# Reviewing an Antibody Fv Against a TcmI-Family Polyketide Cyclase

## The starting design and how it sits

The target is a TcmI family type II polyketide cyclase from Actinomycetes, one of the enzymes that help shape polyketide chains into rings; the sequence here may be a single domain of it.

Target sequence: MHRTLIVAKMAPSETEAVAKIFADSDASDLPHLIGVRRRTLFRFHELYFHLVEADQDITPDLYKARSHPLYAEINTRLAEHIRPYDPAWREPKDAMAQPFYTWENDHA

The binder is an antibody Fv, a heavy and a light variable domain, written here as H: and L:. Numbering runs sequentially along each chain, so it will not match standard antibody schemes.

Starting design: VH: EVKLVESGGGLGQPGGSLRLSCATSGFKFRIAMMNWARQPPGKALEWLGFINNGVFFTTTEYSASVKGRFTISRDNSQGILYLQMNTLRAEDSATYYCARQNQNGMDYWGQGTSVTVSS VL: DVLMTQTPLSLPVSLGDQASISCRFSQSLPPSYIKRFLEWYLQKSGQSPKLLIYKASNRASGVPDRFSGSGSGTDFTLKISRVEAEDLGVYYCFQRAEYPFTFGGGTKLEIK

A model of the two together, with the target as the first chain:
Amino acid sequence: MHRTLIVAKMAPSETEAVAKIFADSDASDLPHLIGVRRRTLFRFHELYFHLVEADQDITPDLYKARSHPLYAEINTRLAEHIRPYDPAWREPKDAMAQPFYTWENDHA
Amino acid sequence: EVKLVESGGGLGQPGGSLRLSCATSGFKFRIAMMNWARQPPGKALEWLGFINNGVFFTTTEYSASVKGRFTISRDNSQGILYLQMNTLRAEDSATYYCARQNQNGMDYWGQGTSVTVSS
Amino acid sequence: DVLMTQTPLSLPVSLGDQASISCRFSQSLPPSYIKRFLEWYLQKSGQSPKLLIYKASNRASGVPDRFSGSGSGTDFTLKISRVEAEDLGVYYCFQRAEYPFTFGGGTKLEIK
């Protein structure tokens, strides 16, 4: 299972709107085009955390999906609520956190 | 009230250029997807292209008829959509419309601006 | 490019008649979301286009309930149950499921 963690800014009052935007998009073909198995959104103060779980690294298919009308639609809607953590960030990869430690319990 | 007003139409020469503007008001332009379409006299509507404004990047797409010759851009601070028309052809003679798009389609259109390219 | 064929090209009617306009895709799109991005527009003489139907069957704000949209796969229909004078003009189907976005060729609704 591959994990991608996307970090950005979002005011705490916007969680309900952002959840609805993703619910609408997740009812479309877009998660299948990117290869998403699970999406979890977290808020901590003004920080937005977006955890994507998939069978493989989603980055190639995410960048390919950037040319799809479904992606353009959700990206436009999210732009009202989600802002880059660093104003210098220019693309989705800039917002992806780097893993630096993983531990896993082998029990069932 | 939502309002879109095209301007910049007029007479062009084959091989020349024109720049159309679409002034907007009454909505949050920054979060809108914007379209250009055209209609030659007595003919069907033709979609030309669109532009959005996303979290990290902006998408533009064009019809095959104008790709490489026309460029769509936007000024989010002024709420203005642009169409730069280069390498004009007689076939580009039409009324040009801008339209706002939301998730339910192109719900507001401008009144149009006329472009005539002399033969 | 997705080509959309509208029939008929011209539809003469008497006021009060039922009207039916067809839109057919020339090639198959991913069918799970075609309906989501199929729209109908009306352009009255001398006016800009106006959105009538979105998501194949939902009426836009202010559109009377005599307008209805339906269809699946590659075949979609717009019906007007009782034509009124204000309904005259050219009807266009439009798809925005795949780039480039495309209009149908138009159907002119006019008095006999």

Both the structures and the effects described below were computed, not measured in an experiment.

In the starting model, the heavy chain covers the target's helical stretch from A72 to E80 and reaches the loop around W89 to E91. H:K28 forms a salt bridge with target E80, and H:I31 lies against the same residue. H:N52 hydrogen-bonds through its side chain to the backbone of target A72 and to target T76. H:V55 makes a backbone hydrogen bond to target N75 and sits against target L78, A79 and I82. Two neighboring phenylalanines extend the contact: H:F56 over target P84, W89, E91, P92 and A95, and H:F57 over target R66, Y71 and P92. The light chain holds the other side, where L:Y33, L:F37, L:Y99 and L:F101 gather around target S67 to L70.

## The CDR-L3 edge and H:N52

The first step is L:E98Q. The variant's affinity for the target is estimated to be close to that of the incumbent, which stays as it was. L:E98 sits in CDR-L3 and only grazes target P69, and glutamine does the same. The model also loses the hydrogen bond from H:Q103 to target R77. A likely reason for the small effect is that this side chain has little contact to lose, so removing its charge matters little.

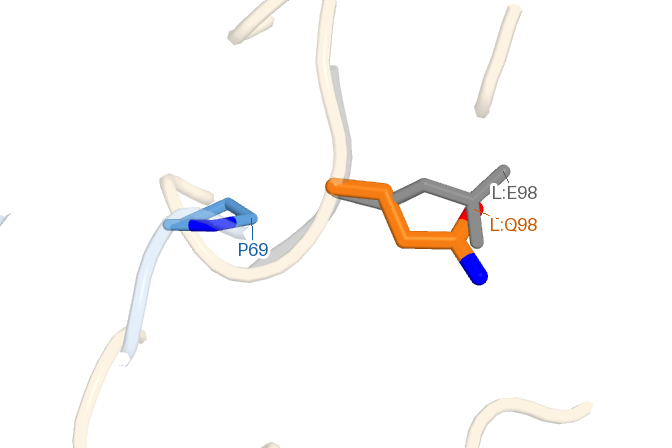
Close-up of L:E98Q beside target P69, with the old side chain in gray, the new one in orange and the target in blue. Throughout, dashed lines are the polar contacts of just the one model drawn; some don't hold up in repeat predictions, and the text doesn't count them.

The next step is H:N52L, in CDR-H2. When it is applied, contact with the target should weaken, and by a large margin, so asparagine stays. The old side chain hydrogen-bonds to the backbone of target A72 and to target T76. Leucine cannot form either bond, which probably contributes to the loss, though the model offers no reliable placement for the new residue.

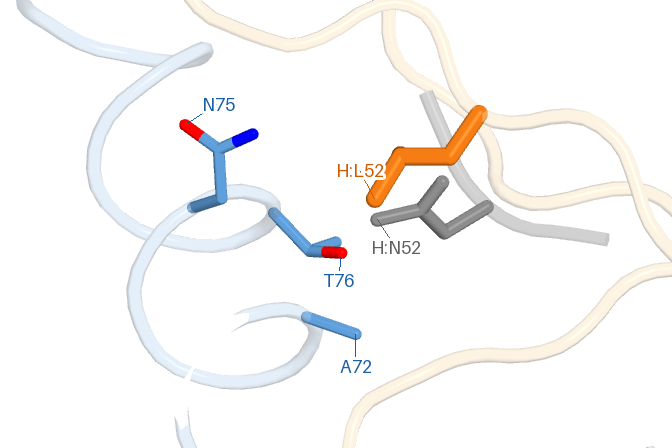
Close-up of H:N52L near target A72, N75 and T76.

L:F101H follows, at the end of CDR-L3. If you make this mutation, predicted binding goes down, and the incumbent is kept. L:F101 rests against target P69. Histidine is also aromatic but more polar, so it may suit a greasy proline less well; its position in the model is too uncertain to say more.

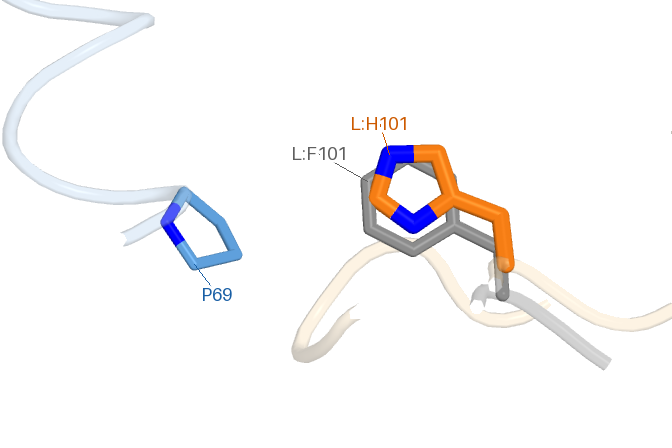
Close-up of L:F101H at target P69.

In L:R96F, a charged CDR-L3 residue becomes an aromatic one. The computed result for binding is unfavorable, strongly so, and arginine remains. L:R96 has only light contact with target P69 and E73. Phenylalanine gives up a positive charge close to the acidic E73, a plausible cost, but the variant's own contacts cannot be read with confidence.

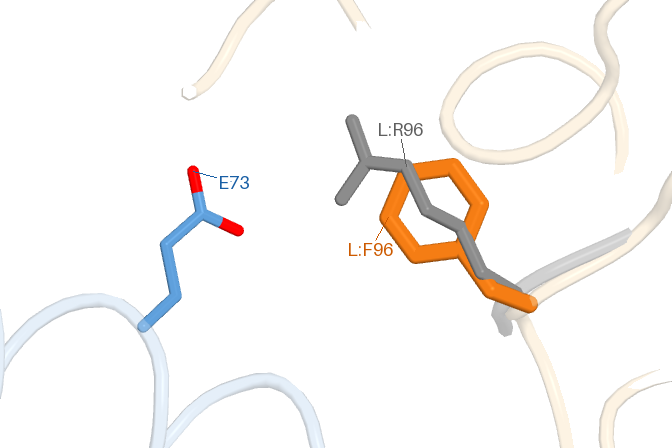
Close-up of L:R96F near target E73, with the variant laid onto the earlier design's pose.

## The CDR-H2 ridge

H:F50L is at the base of CDR-H2. It is a mutation whose modelled consequences are small: binding holds, and the incumbent is unchanged. H:F50 sits on target A72, while leucine keeps no steady contact. Elsewhere, H:I31 reaches target A79, H:M33 moves from target T76 to A72, and H:E61 gains a hydrogen bond to target S67. Against that, H:N52 loses its bond to T76 and H:F56 loses P92. These gains and losses may roughly cancel.

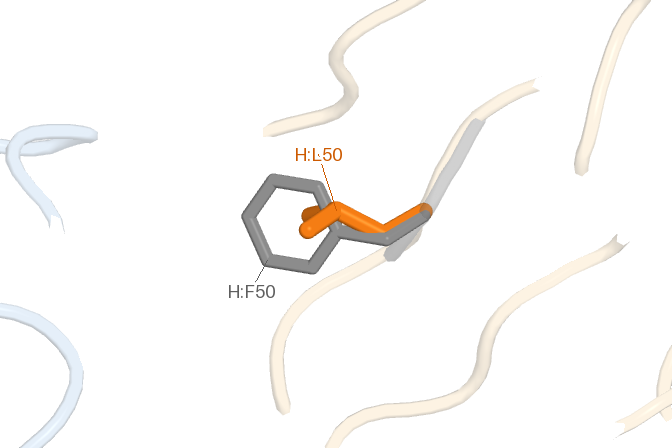
Close-up of H:F50L, with the old binder laid onto the new pose and no target residue near enough to be drawn.

H:F57Y adds a hydroxyl group to a phenylalanine. The variant's affinity is estimated to be lower than that of the incumbent, so phenylalanine stays for now. Tyrosine still covers target R66, Y71 and P92, and it even gains a hydrogen bond to R66. On contacts alone this should look at least as good, so the contacts do not explain the result.

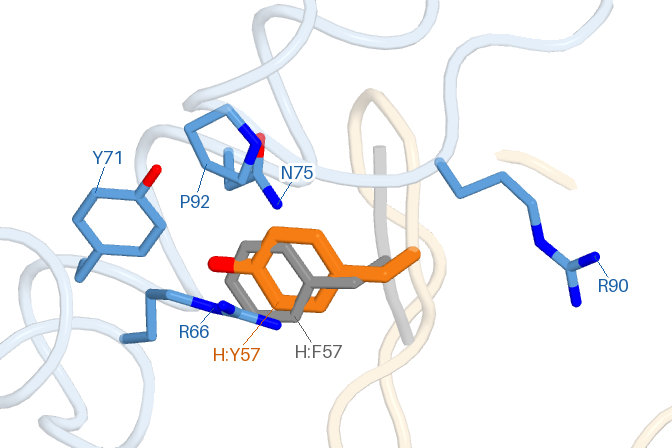
Close-up of H:F57Y with target R66, Y71, N75, R90 and P92.

The following step combines H:I31V + H:N53Q + H:F57E. When they are applied together, contact with the target should strengthen, and all three are carried forward into a new incumbent. H:V31 touches target T76, A79 and E80 only lightly, where isoleucine lay against E80. H:Q53 keeps the light contacts that asparagine had with target N75, T76 and A79. The clearest change is at position 57, where the aromatic packing on R66, Y71 and P92 gives way to a salt bridge with R66 and a hydrogen bond to N75. H:F56 also gains contact with target R90, while H:F50 loses A72 and H:Q103 loses its hydrogen bond to R77. An acidic side chain suits the basic R66, which may help, but no variant separates the three mutations.

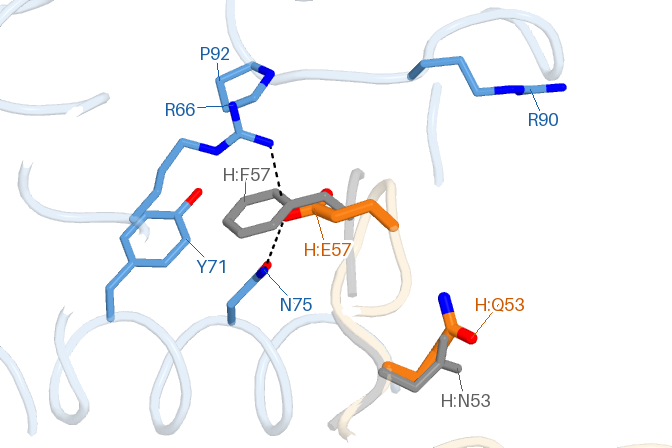
Close-up of H:F57E and H:N53Q with target R66, Y71, N75, R90 and P92.

## Both chains across the central helix

The next step is H:K28L + H:N52P + L:Y33F. If you make these mutations in the incumbent, predicted binding goes down sharply, and none is kept. The old residues supply a salt bridge from H:K28 to target E80, the two hydrogen bonds of H:N52, and a hydrogen bond from L:Y33 to target H68, with L:Y33 also covering H68 and L70. None of the replacement side chains can form these polar contacts, which is a reasonable suspect, but the three losses cannot be ranked.

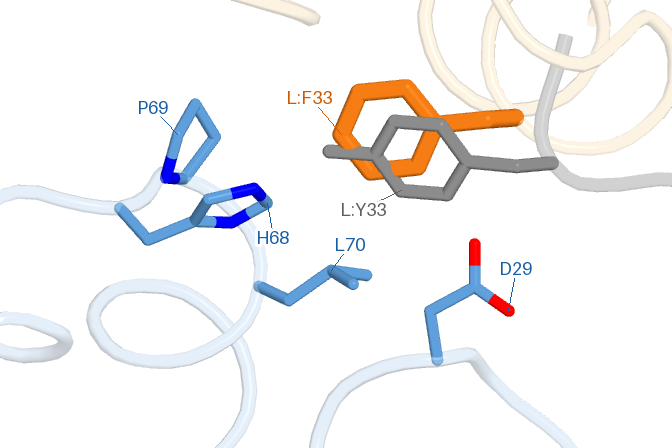
Close-up of L:Y33F near target D29, H68, P69 and L70.

H:E57D + L:Y33E + L:R96Y comes next. The computed effect on binding is unfavorable, again by a large margin, and the incumbent stands. Before the change, H:E57 pairs with target R66 and bonds to N75, L:Y33 contacts H68 and L70, and L:R96 forms a salt bridge with target E73. Aspartate keeps the negative charge on a shorter side chain, while tyrosine at 96 removes the positive charge facing E73. That lost charge may matter, but the step does not isolate it.

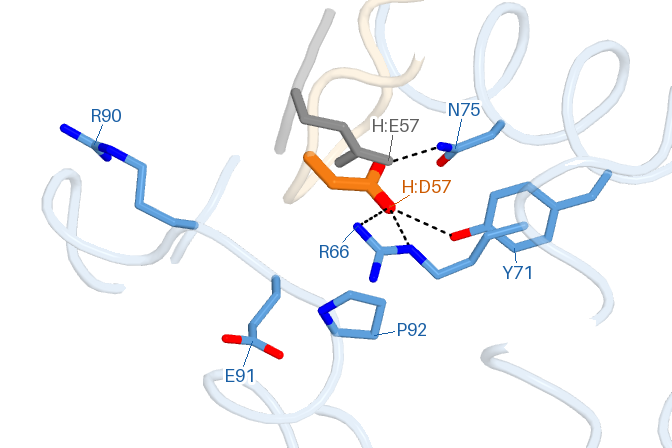
Close-up of H:E57D with target R66, Y71, N75, R90, E91 and P92.

L:Y99K is a single mutation in CDR-L3. Its modelled consequence is that binding worsens greatly, so tyrosine stays. L:Y99 lies across target S67, H68 and P69. Lysine replaces a flat aromatic ring with a flexible charged chain, probably a poor substitute on this surface, though its placement is not reliable.

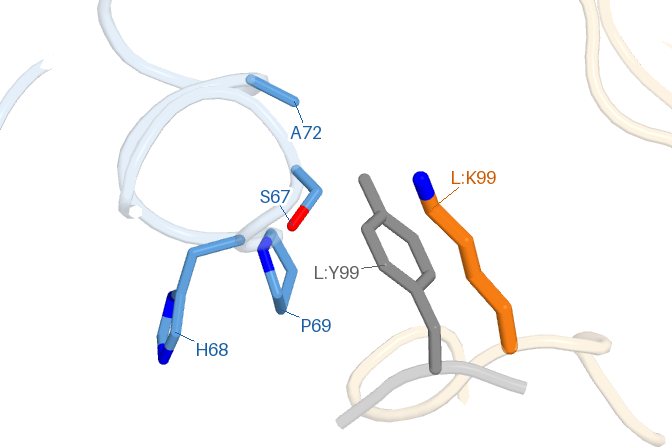
Close-up of L:Y99K near target S67, H68, P69 and A72.

The same position returns in H:G54A + L:R96E + L:Y99G. The affinity of this variant is estimated to be far lower than that of the incumbent, and all three mutations are dropped. H:G54 makes only slight contact with target N75 and A79. L:R96E puts a negative charge where an arginine had paired with target E73, and L:Y99G removes the aromatic side chain altogether. Either could plausibly hurt, and the combination does not show how much each contributes.

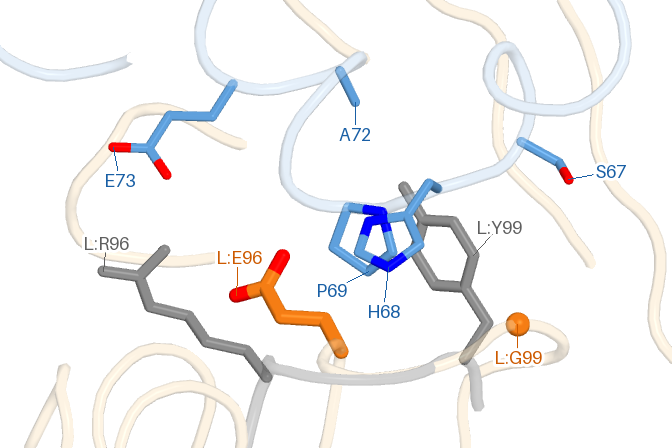
Close-up of L:Y99G and L:R96E with target S67, H68, P69, A72 and E73.

## CDR-L1 and the heavy-chain center

L:Y33T replaces a large aromatic residue in CDR-L1 with a small polar one. When it is applied, contact with the target is expected to strengthen, and threonine is carried forward. The hydrogen bond to target H68 and the packing on H68 and L70 disappear, and L:T33 hydrogen-bonds to target D29 instead. Nearby, L:R36 exchanges a hydrogen bond to the backbone of target D24 for a salt bridge with D24 and also reaches L70, while L:F37 gains P69. A small side chain that can still hydrogen-bond seems to suit this spot, perhaps by leaving its neighbors more room.

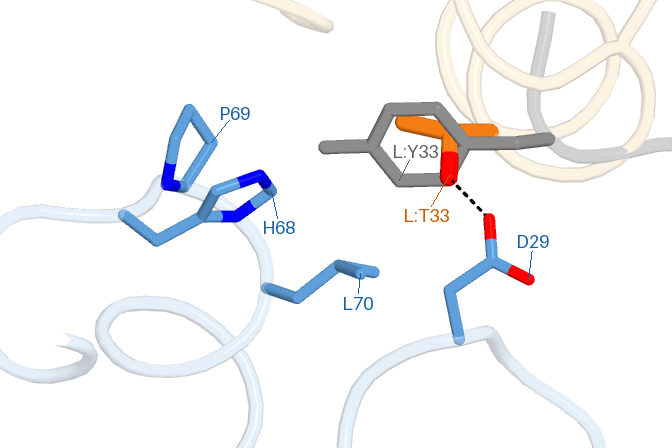
Close-up of L:Y33T near target D29, H68, P69 and L70.

H:V31K + H:N52G + H:V55S alters three heavy-chain positions at once. If you make these mutations, predicted binding falls steeply, and the incumbent is retained. The old H:V31 packs against target E80, H:N52 hydrogen-bonds to T76, and H:V55 fills the space by L78, A79 and I82 while its backbone bonds to N75. Serine is smaller and more polar than valine, a likely handicap beside those greasy residues, but the other two changes may share the blame.

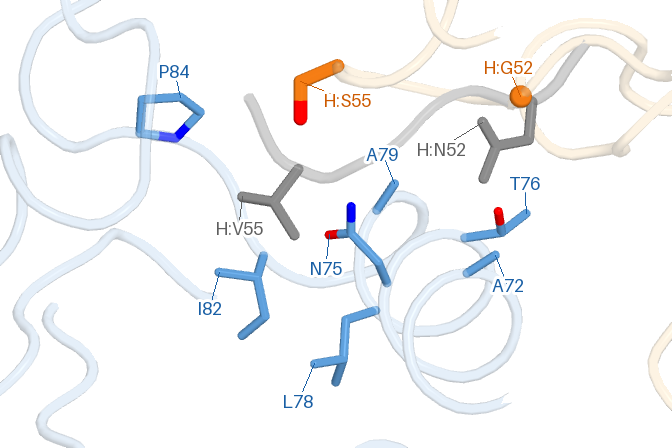
Close-up of H:V55S and H:N52G with target A72, N75, T76, L78, A79, I82 and P84, the variant laid onto the earlier design's pose.

H:Q103W + L:R36K + L:A97D touches both chains. The computed effect is unfavorable and large, and nothing is carried forward. H:W103 actually gains packing on target E73 and R77. L:K36, however, loses the salt bridges that arginine made with target D24 and E73 as well as its packing on L70, leaving a light touch on S28. L:F37 also loses P69, and L:D97 stays only near P69. The lost salt bridges are the most visible cost, though not one the step isolates.

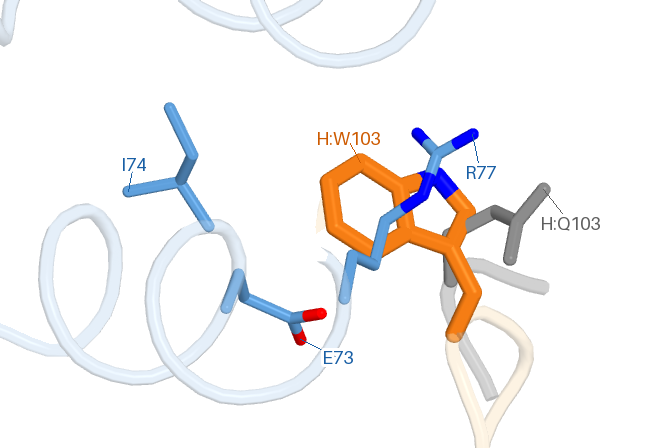
Close-up of H:Q103W with target E73, I74 and R77.

H:N52L is then applied again, now in the current incumbent. Its modelled consequences for binding are reported as an improvement, and leucine is carried forward. Asparagine's hydrogen bond to target T76 is replaced by packing on A72 and T76. The same mutation scored far worse in the starting design, where asparagine also bonded to the backbone of A72. Having less to give up may be part of the difference, but the contacts do not settle it.

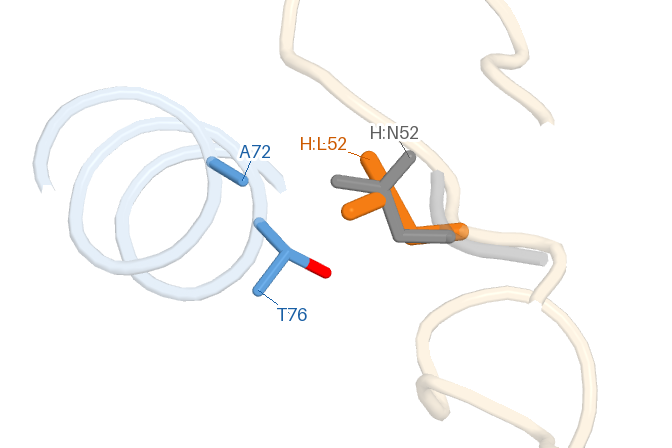
Close-up of H:N52L near target A72 and T76.

## The design that results

The last incumbent is the overall best, predicted to bind far better than the start. It carries H:I31V, H:N52L, H:N53Q, H:F57E and L:Y33T.

Final design: VH: EVKLVESGGGLGQPGGSLRLSCATSGFKFRVAMMNWARQPPGKALEWLGFILQGVFETTTEYSASVKGRFTISRDNSQGILYLQMNTLRAEDSATYYCARQNQNGMDYWGQGTSVTVSS VL: DVLMTQTPLSLPVSLGDQASISCRFSQSLPPSTIKRFLEWYLQKSGQSPKLLIYKASNRASGVPDRFSGSGSGTDFTLKISRVEAEDLGVYYCFQRAEYPFTFGGGTKLEIK

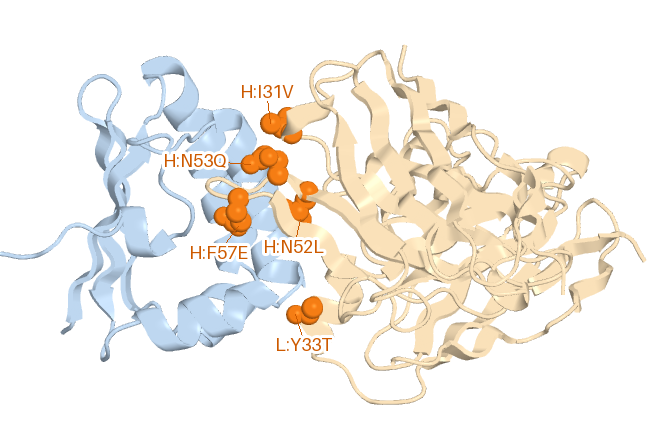
The whole final complex, with the target in pale blue, the binder in pale orange and the side chains that differ from the start shown as orange spheres.

## What this target wants from a binder

The predictions favor a greasy heavy-chain center. H:V55 sits against target L78 and I82 and bonds through its backbone to N75, and H:F56 spreads over P84, W89, R90, E91, P92 and A95. Keep both; the only change tried at H:V55 was part of a losing combination, and H:F56 was never varied. At H:52, leucine over A72 and T76 is favored in the final context only, so retest it whenever its surroundings change.

At H:57, glutamate arrives with a gain and bonds to N75 in the final model, although its salt bridge with R66 is no longer listed there. Tyrosine is predicted to be worse than phenylalanine at that position, and aspartate appears only in a losing combination.

On the light chain, the predictions favor aromatic residues at L:Y99 and L:F101 around S67 to P69. Lysine at 99 and histidine at 101 each lose when tried alone. At L:33, small and polar threonine beside D29 is preferred to tyrosine. Near the acidic D24 and E73, arginine is the safer choice at L:36, where lysine loses only in company, and at L:96, where phenylalanine loses alone. Avoid placing negative charge near E73, with the caution that this was tried only alongside other mutations.